Binding a high-potential iron-sulfur protein with a helical minibinder

A tryptophan in a loop near the C-terminus was the most distinctive residue of the binding site on this target, a high-potential iron-sulfur protein from Leptospira.

Target sequence: MGFITKLVAEKKTSAPLPDGLHPVSESDPTAKALGFHQDAKQTDFNLYPERKEPGSKNQFCIHCAQFTKIDENWGKCNIISSGLVSTKGWCSAWSQRT

Starting minibinder, 94 residues: QSPEEIIKEKLKIMKKGRKKILKLIKNPKVAKAMAKNSTFKQLLVKMHRLQTFAKSNPDIAEDPDKYLDFHLMFGSIMFDMKQVLKMIKKILKQ

Here is the predicted structure of the unmutated complex.
Amino acid sequence: MGFITKLVAEKKTSAPLPDGLHPVSESDPTAKALGFHQDAKQTDFNLYPERKEPGSKNQFCIHCAQFTKIDENWGKCNIISSGLVSTKGWCSAWSQRT
Amino acid sequence: QSPEEIIKEKLKIMKKGRKKILKLIKNPKVAKAMAKNSTFKQLLVKMHRLQTFAKSNPDIAEDPDKYLDFHLMFGSIMFDMKQVLKMIKKILKQ
Repeated sequence: MGFITKLVAEKKTSAPLPDGLHPVSESDPTAKALGFHQDAKQTDFNLYPERKEPGSKNQFCIHCAQFTKIDENWGKCNIISSGLVSTKGWCSAWSQRT
Repeated sequence: QSPEEIIKEKLKIMKKGRKKILKLIKNPKVAKAMAKNSTFKQLLVKMHRLQTFAKSNPDIAEDPDKYLDFHLMFGSIMFDMKQVLKMIKKILKQ
């Protein structure tokens, strides 16, 4: 049963979700079009080299102007609105909270 | 102007328009309205598709079918971009 054990282990990397809410799928068309990942480290740097710039390394959803916090791990985004975004996520529409 | 130069210039035009739209949606009122708008969502997808097409196909200038596809995608993007900018201007006047 090695296949089942492997799959379960790989699926246990996400933080607990608030009841009745689901994370944005990374296959979501808006999320893909903005280069969104729930883990900012997975950003495609060929398409979004701006993420590697010195002033951009600390850009995360938790500090974005579009973000409304739900808990320590999740929030809502005004732009990618099909589900929850991780506090550690990023997209190319990130903007500084005032 | 060579076909290669035309492609590079049009990609630059699209990239500037994308940057302009992303600056405008920093306003949360604009962001909330545009997130629900199908033309805005399609525009984002079309721009991503053209970026990906251009990166995956360095031979666009030499392949007539790819050259046609590029210009059709670009034209569709520019039409949608004008519509989105008009919508955003209306929102900012409210």

Each step altered the working design, meaning the best so far, and was compared with it. All changes were to the binder. Every structure and every effect on binding came from computation rather than experiment.

Step 1. Thr52→Val: a better binder, by prediction. In helix 3, threonine had made no lasting contact, whereas valine rested against target Leu47. The two are similar in size, so trading a hydroxyl for a methyl probably suited the nonpolar leucine. Val52 entered the working design.

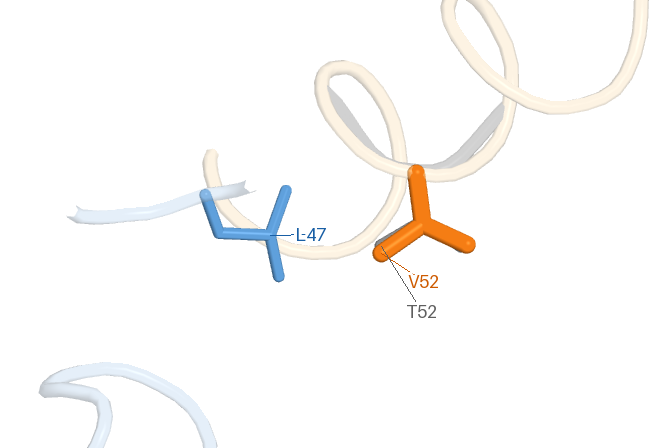
Thr52→Val beside target Leu47, with the old side chain gray, the new one orange and the target blue. The close-ups each come from a single predicted structure, whose polar contacts are dashed; the text follows the consensus of the predictions, so the two can differ.

Step 2. Predicted binding, given Ala35→Phe and Leu44→Met, dropped sharply. Ala35 in helix 2 had lain against target Ile79, and Leu44 in helix 3 against target Leu34, but the variant could not be placed reliably on the target. A phenyl ring may not have fitted where a methyl had, although either change could have been responsible. Neither was kept.

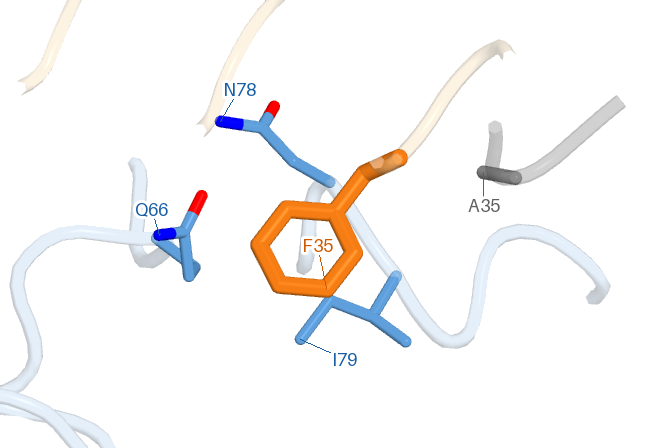
Ala35→Phe with target Gln66, Asn78 and Ile79.

Step 3. Val52→Ala was worth a look, because it impaired predicted binding. Alanine lost valine's steady contact with target Leu47, presumably because it was too short to reach. As with threonine, the absence of that contact went with a poorer result. Val52 stayed.

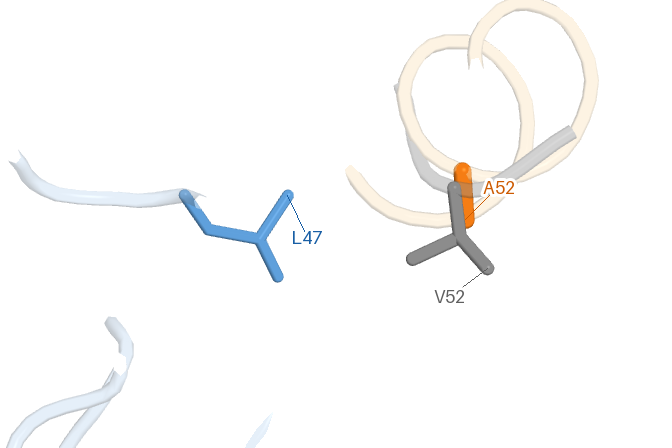
Val52→Ala beside target Leu47.

Step 4. Ala31→Tyr: a far worse binder, as modelled. In helix 2, alanine had only grazed target Gln66, Asn78 and Ile79, and with tyrosine no dependable complex emerged. A light contact need not mean spare room, and the ring may have crowded these target loops. Ala31 was retained.

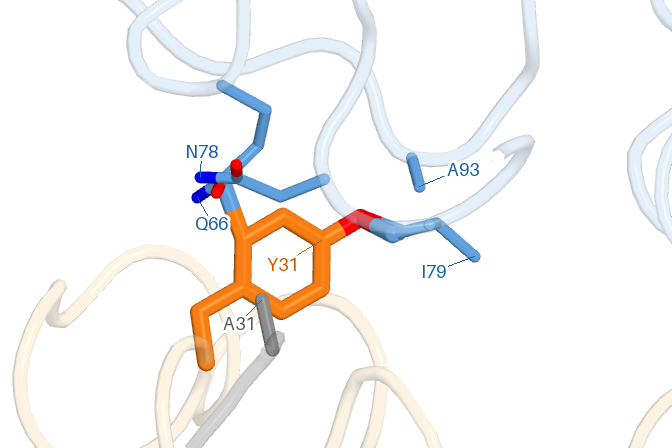
Ala31→Tyr with target Gln66, Asn78, Ile79 and Ala93.

Step 5. Computed binding to the target, given Pro28→Lys and Gln51→Arg, rose. Position 28 in helix 2 only brushed the target before and after. In helix 3, Gln51 had leaned on target Leu47. Arginine kept that contact, hydrogen-bonded to the leucine's backbone, lay along target Tyr48 and formed a salt bridge with target Glu50. Binder His48 also gained packing and a hydrogen bond with target Tyr48, while binder Lys55 lost its hydrogen bond to the backbone of target Asn46. Arginine's reach and positive charge offered the likelier explanation, though it was not tested alone. Both changes were carried forward.

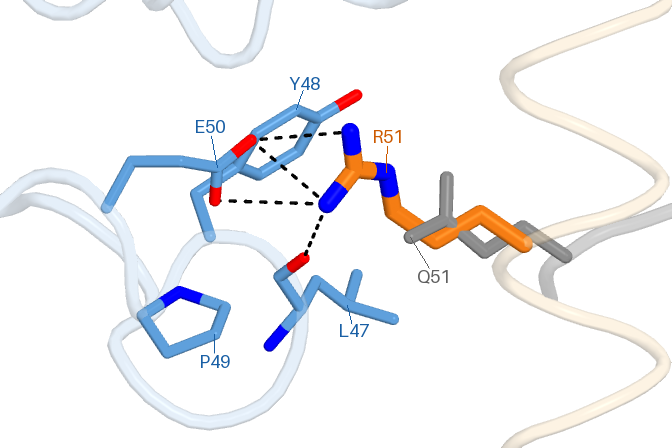
Gln51→Arg with target Leu47, Tyr48, Pro49 and Glu50.

Step 6. The combination of Lys26→Gln, Ala31→Gly, Lys41→Met and Arg51→Glu deserved attention, because it greatly weakened predicted binding. Position 26 in helix 1 still met target Ser95, position 31 remained marginal, and Met41 in helix 3 reached target Ile79 where lysine had skimmed target Thr30. Glu51 held none of arginine's contacts, and binder His48 let go of target Tyr48. Repulsion between the new carboxylate and target Glu50 plausibly contributed. The set was discarded.

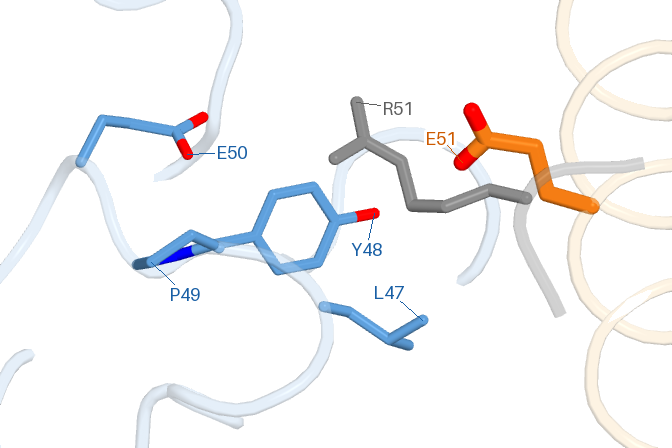
Arg51→Glu with target Leu47, Tyr48, Pro49 and Glu50.

Step 7. Lys32→Gln: essentially no change in predicted binding. This helix 2 lysine had rested on target Asn78, which glutamine touched only lightly. Neither the charge nor the closer contact seemed to matter much, and the working design kept its lysine.

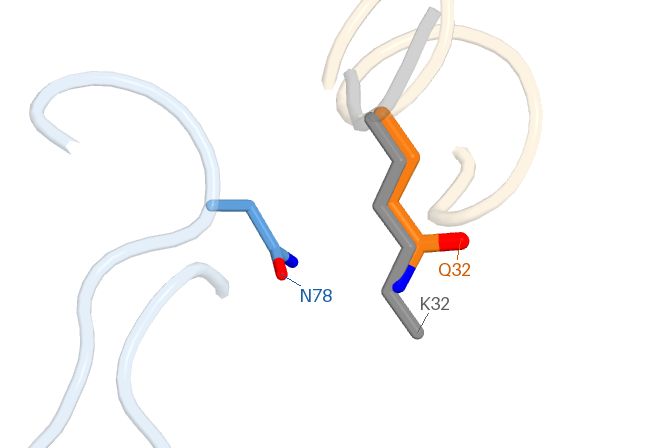
Binder Lys32→Gln beside target Asn78.

Step 8. Modelled binding, given His48→Asp, dropped. From helix 3, histidine had nestled against target Ala33 and Tyr48, hydrogen-bonding to that tyrosine and to the backbone of target Lys32. Aspartate kept only the Ala33 contact. Binder Arg18 gained a hydrogen bond to that alanine's backbone, but binder Arg51 lost its salt bridge, its backbone hydrogen bond and its contact with the tyrosine. The histidine ring thus appeared to support a network that a short acidic side chain could not. His48 stayed.

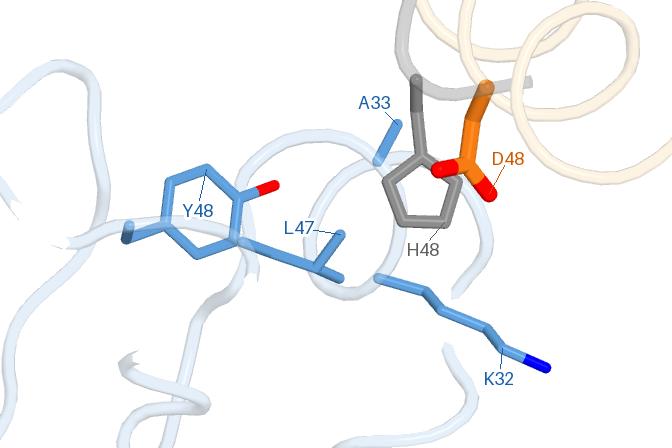
Binder His48→Asp with target Lys32, Ala33, Leu47 and Tyr48.

Step 9. Lys15→Arg, Arg18→Phe, Lys32→Gln and Lys55→Val merited a look, because together they improved predicted binding. In helix 1, Arg15 reached target Glu50 and made a salt bridge with target Glu53, where lysine had had no stable partner. Position 18 exchanged a hydrogen bond to target Ser92 for packing against target Leu34 and Ala93, nonpolar partners suited to a phenyl ring. Position 32 remained on target Asn78, and Val55 in helix 3 touched target Asn46 as well as Leu47. Meanwhile binder Lys26 shifted from target Ser95 to Ala65 and the Gln96 backbone, and binder Ala31 settled against target Asn78. This step alone could not divide the credit. All four changes joined the working design.

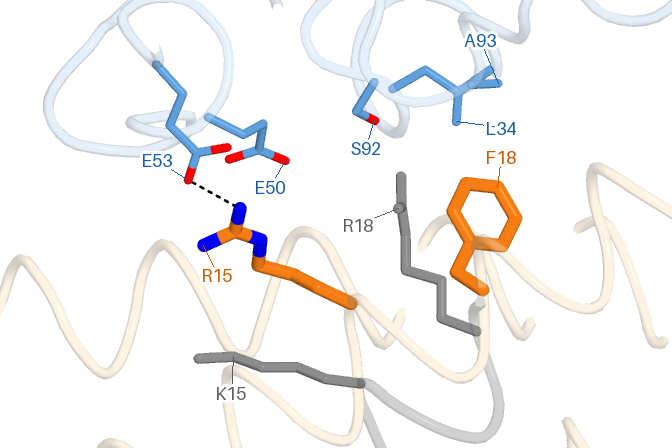
Arg18→Phe and Lys15→Arg with target Leu34, Glu50, Glu53, Ser92 and Ala93.

Step 10. Phe18→Leu, Lys26→Glu, Leu44→Met and Arg51→Pro: a much poorer binder, by prediction. No trustworthy bound arrangement was found. Previously Phe18 and Leu44 had shared target Leu34, Lys26 had bonded to the backbone of target Gln96, and Arg51 had paired with target Glu50. Proline cannot supply that salt bridge and tends to disrupt helices, which made it one suspect among several. Nothing was kept.

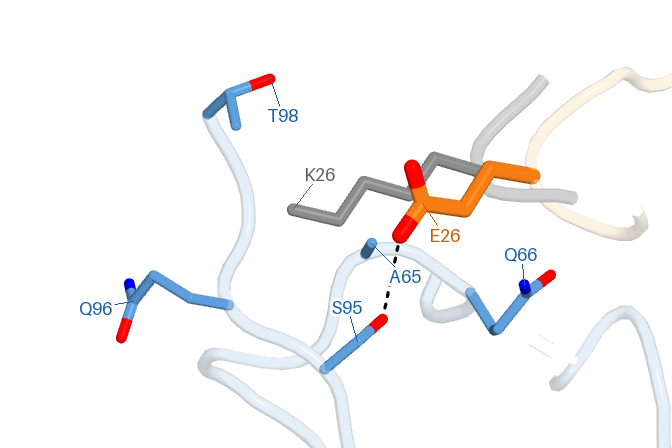
Lys26→Glu with target Ala65, Gln66, Ser95, Gln96 and Thr98.

Step 11. Expected binding, given Lys26→Met and Ala31→Gln, fell steeply. Methionine still touched target Ala65 but lost target Thr98 and, lacking a side-chain donor, the hydrogen bond to target Gln96. Gln31 added a hydrogen bond to target Asn78, and binder Leu22 gained a backbone bond to target Gln66 as binder Ile25 lost its own. Binder Arg15 lost its salt bridge, and binder Gln32 left Asn78. Such scattered effects suggested a shifted interface, perhaps from extra bulk at position 31. Both changes were dropped.

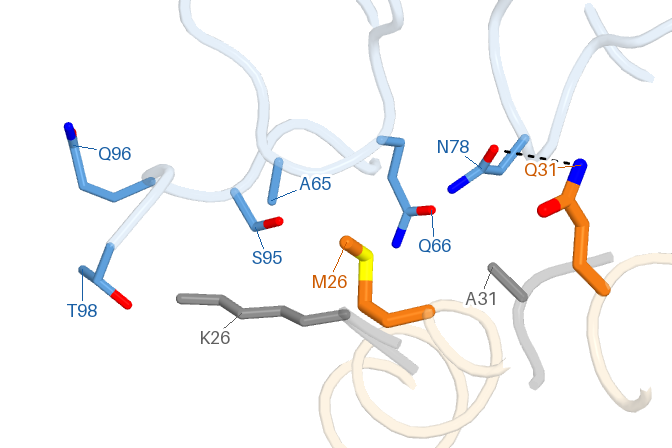
Lys26→Met and Ala31→Gln with target Ala65, Gln66, Asn78, Ser95, Gln96 and Thr98.

Step 12. Arg15→Lys was instructive, because it hardly moved predicted binding. Lysine lost the salt bridge to target Glu53 and merely skimmed target Pro49 and Glu50. The bridge therefore seemed to add little, as is common for ion pairs that compete with water. Arg15 remained.

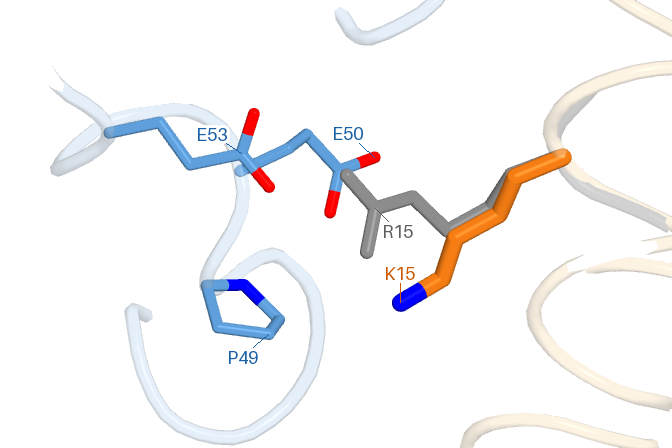
Arg15→Lys with target Pro49, Glu50 and Glu53.

Step 13. Leu22→Tyr, Ala35→Gly, Phe40→Met and Val52→Phe: a far weaker binder, as computed. Leu22 in helix 1 had covered target Ala93, Ala35 and, faintly, Phe40 had met target Ile79, and Val52 had met target Leu47. The variant's position was too uncertain to assign contacts. The new rings may have overfilled their places, or glycine may have loosened helix 2. The working design stood.

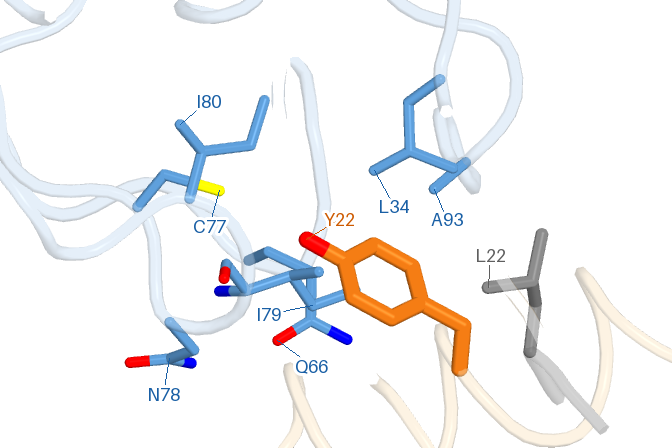
Leu22→Tyr, laid onto the earlier design's pose, with target residues including Leu34, Gln66, Ile79 and Ala93.

Step 14. Predicted binding, given Leu44→Tyr, dropped a long way. Leucine had made a nonpolar contact with target Leu34, while tyrosine left no credible placement of the binder. This single change isolated position 44, where a larger, rigid ring with a polar tip probably did not fit. Leu44 stayed.

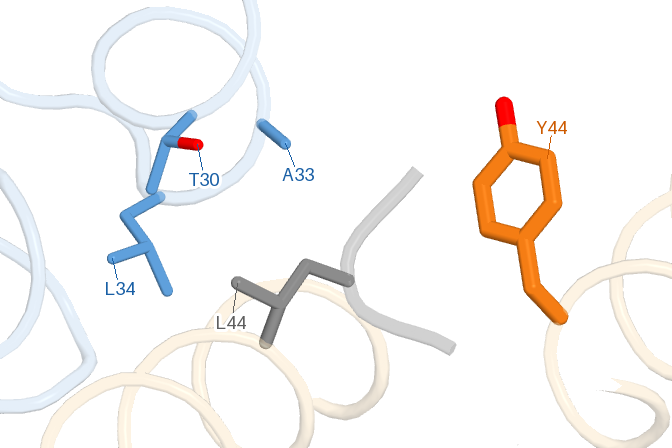
Leu44→Tyr, laid onto the earlier design's pose, with target Thr30, Ala33 and Leu34.

Step 15. Arg15→Gln, Lys19→Tyr, Leu44→Glu and Arg51→Asn were worth examining, because they severely impaired modelled binding. The new contacts could not be established. Lys19 in helix 1 had had no regular partner, but both arginines had faced target glutamates and Leu44 had touched target Leu34. Removing those positive charges and placing a carboxylate against a leucine could both have hurt. None was adopted.

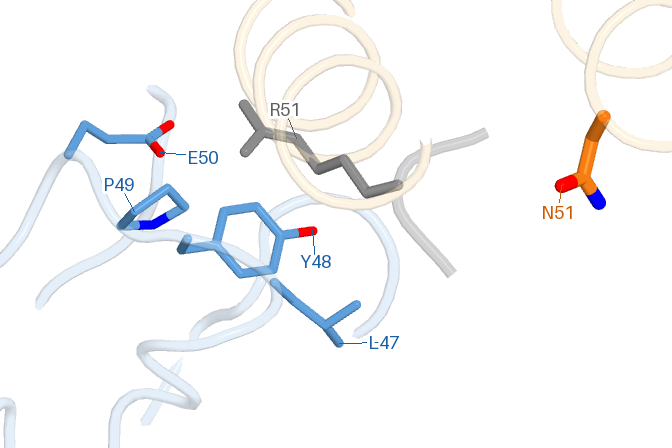
Arg51→Asn, laid onto the earlier design's pose, with target Leu47, Tyr48, Pro49 and Glu50.

Step 16. Phe18→Tyr, Ala35→Val, Leu44→Tyr and Val55→Ala: a much worse predicted binder. The original residues had covered target Leu34, Ala93, Ile79, Asn46 and Leu47, and the variant gave no reliable complex. Tyr44 alone had produced a similar loss in step 14, so little could be learned about the other three changes. All were set aside.

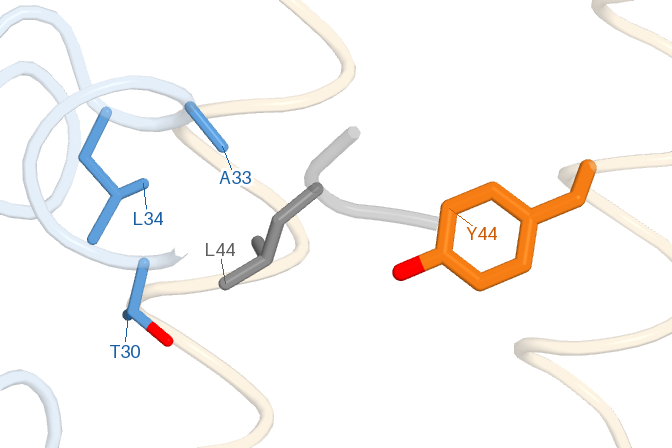
Leu44→Tyr in this variant, laid onto the earlier design's pose, with target Thr30, Ala33 and Leu34.

Step 17. Computed binding, given Lys26→Arg and Val52→Glu, stayed about level. Arginine, also a positively charged donor, preserved lysine's contacts with target Ala65, Thr98 and the Gln96 backbone. Glutamate still lay against target Leu47, presumably through its methylene groups. Unless the two effects cancelled, reaching that leucine seemed to matter more than being wholly nonpolar. The working design was unchanged.

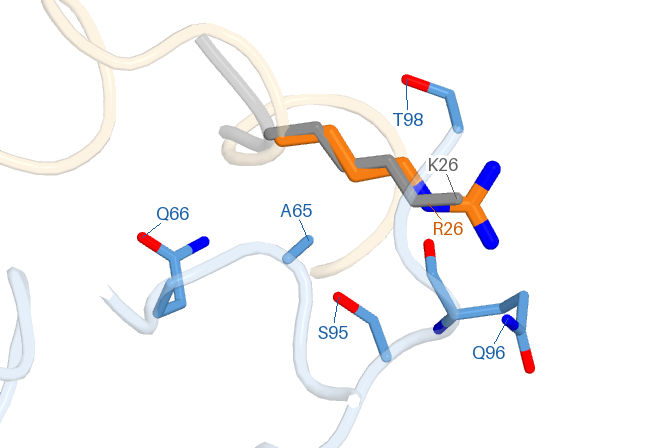
Lys26→Arg with target Ala65, Gln66, Ser95, Gln96 and Thr98.

Step 18. Gln32→Lys was worth noting, because it left predicted binding about the same. Both side chains rested on target Asn78, and the result echoed the tolerance seen in step 7. Taken with step 12, it suggested that the gain in step 9 came mainly from Phe18, Val55 or both. Gln32 remained.

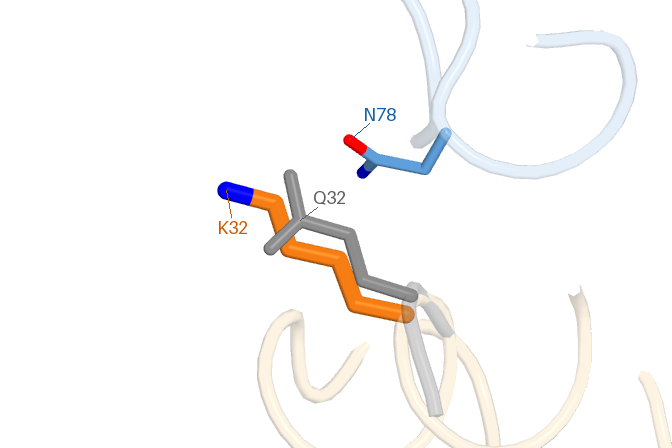
Binder Gln32→Lys beside target Asn78.

The best design overall came from step 9 and was predicted to bind far better than the start, with a confidently modelled interface. It carried Lys15→Arg, Arg18→Phe, Pro28→Lys, Lys32→Gln, Gln51→Arg, Thr52→Val and Lys55→Val.

Final sequence: QSPEEIIKEKLKIMRKGFKKILKLIKNKKVAQAMAKNSTFKQLLVKMHRLRVFAVSNPDIAEDPDKYLDFHLMFGSIMFDMKQVLKMIKKILKQ

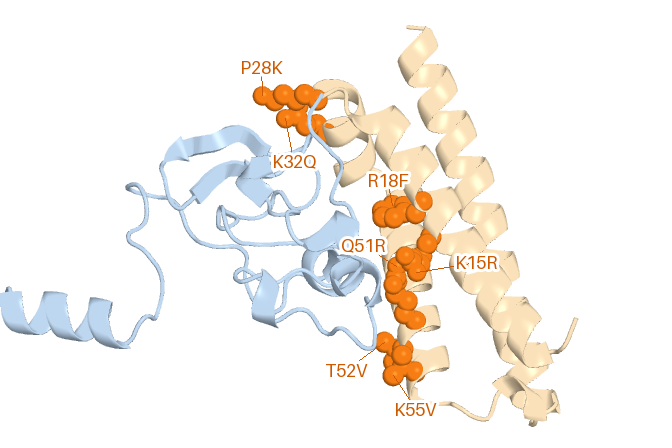
The whole final complex, with the target pale blue, the binder pale orange and side chains that differ from the start as orange spheres.

The predictions favored a binder whose helix 3 engaged the target stretch from Asn46 to Glu50. That meant histidine at 48 for packing and hydrogen bonds, arginine at 51 beside the target glutamate, and a side chain at 52, such as valine, that held steady contact with target Leu47. They also favored well-fitted nonpolar contacts, most clearly binder Leu44 against target Leu34. Binder Phe18 over target Leu34 and Ala93, Leu22 on Ala93, Ala35 on Ile79 and Val55 on Leu47 fitted the same pattern, though they were changed only in combinations. Binder position 31 fared best as a small alanine, and lysine or arginine at 26 supplied a donor to the target's Gln96 backbone. There was some freedom at binder positions 15 (lysine or arginine) and 32 (lysine or glutamine).

The clearest things to avoid in the binder, by these predictions, were tyrosine at 31 or 44, aspartate at 48, and alanine or threonine at 52. Replacing Arg51 or Ala35 also accompanied large predicted losses, although always alongside other changes.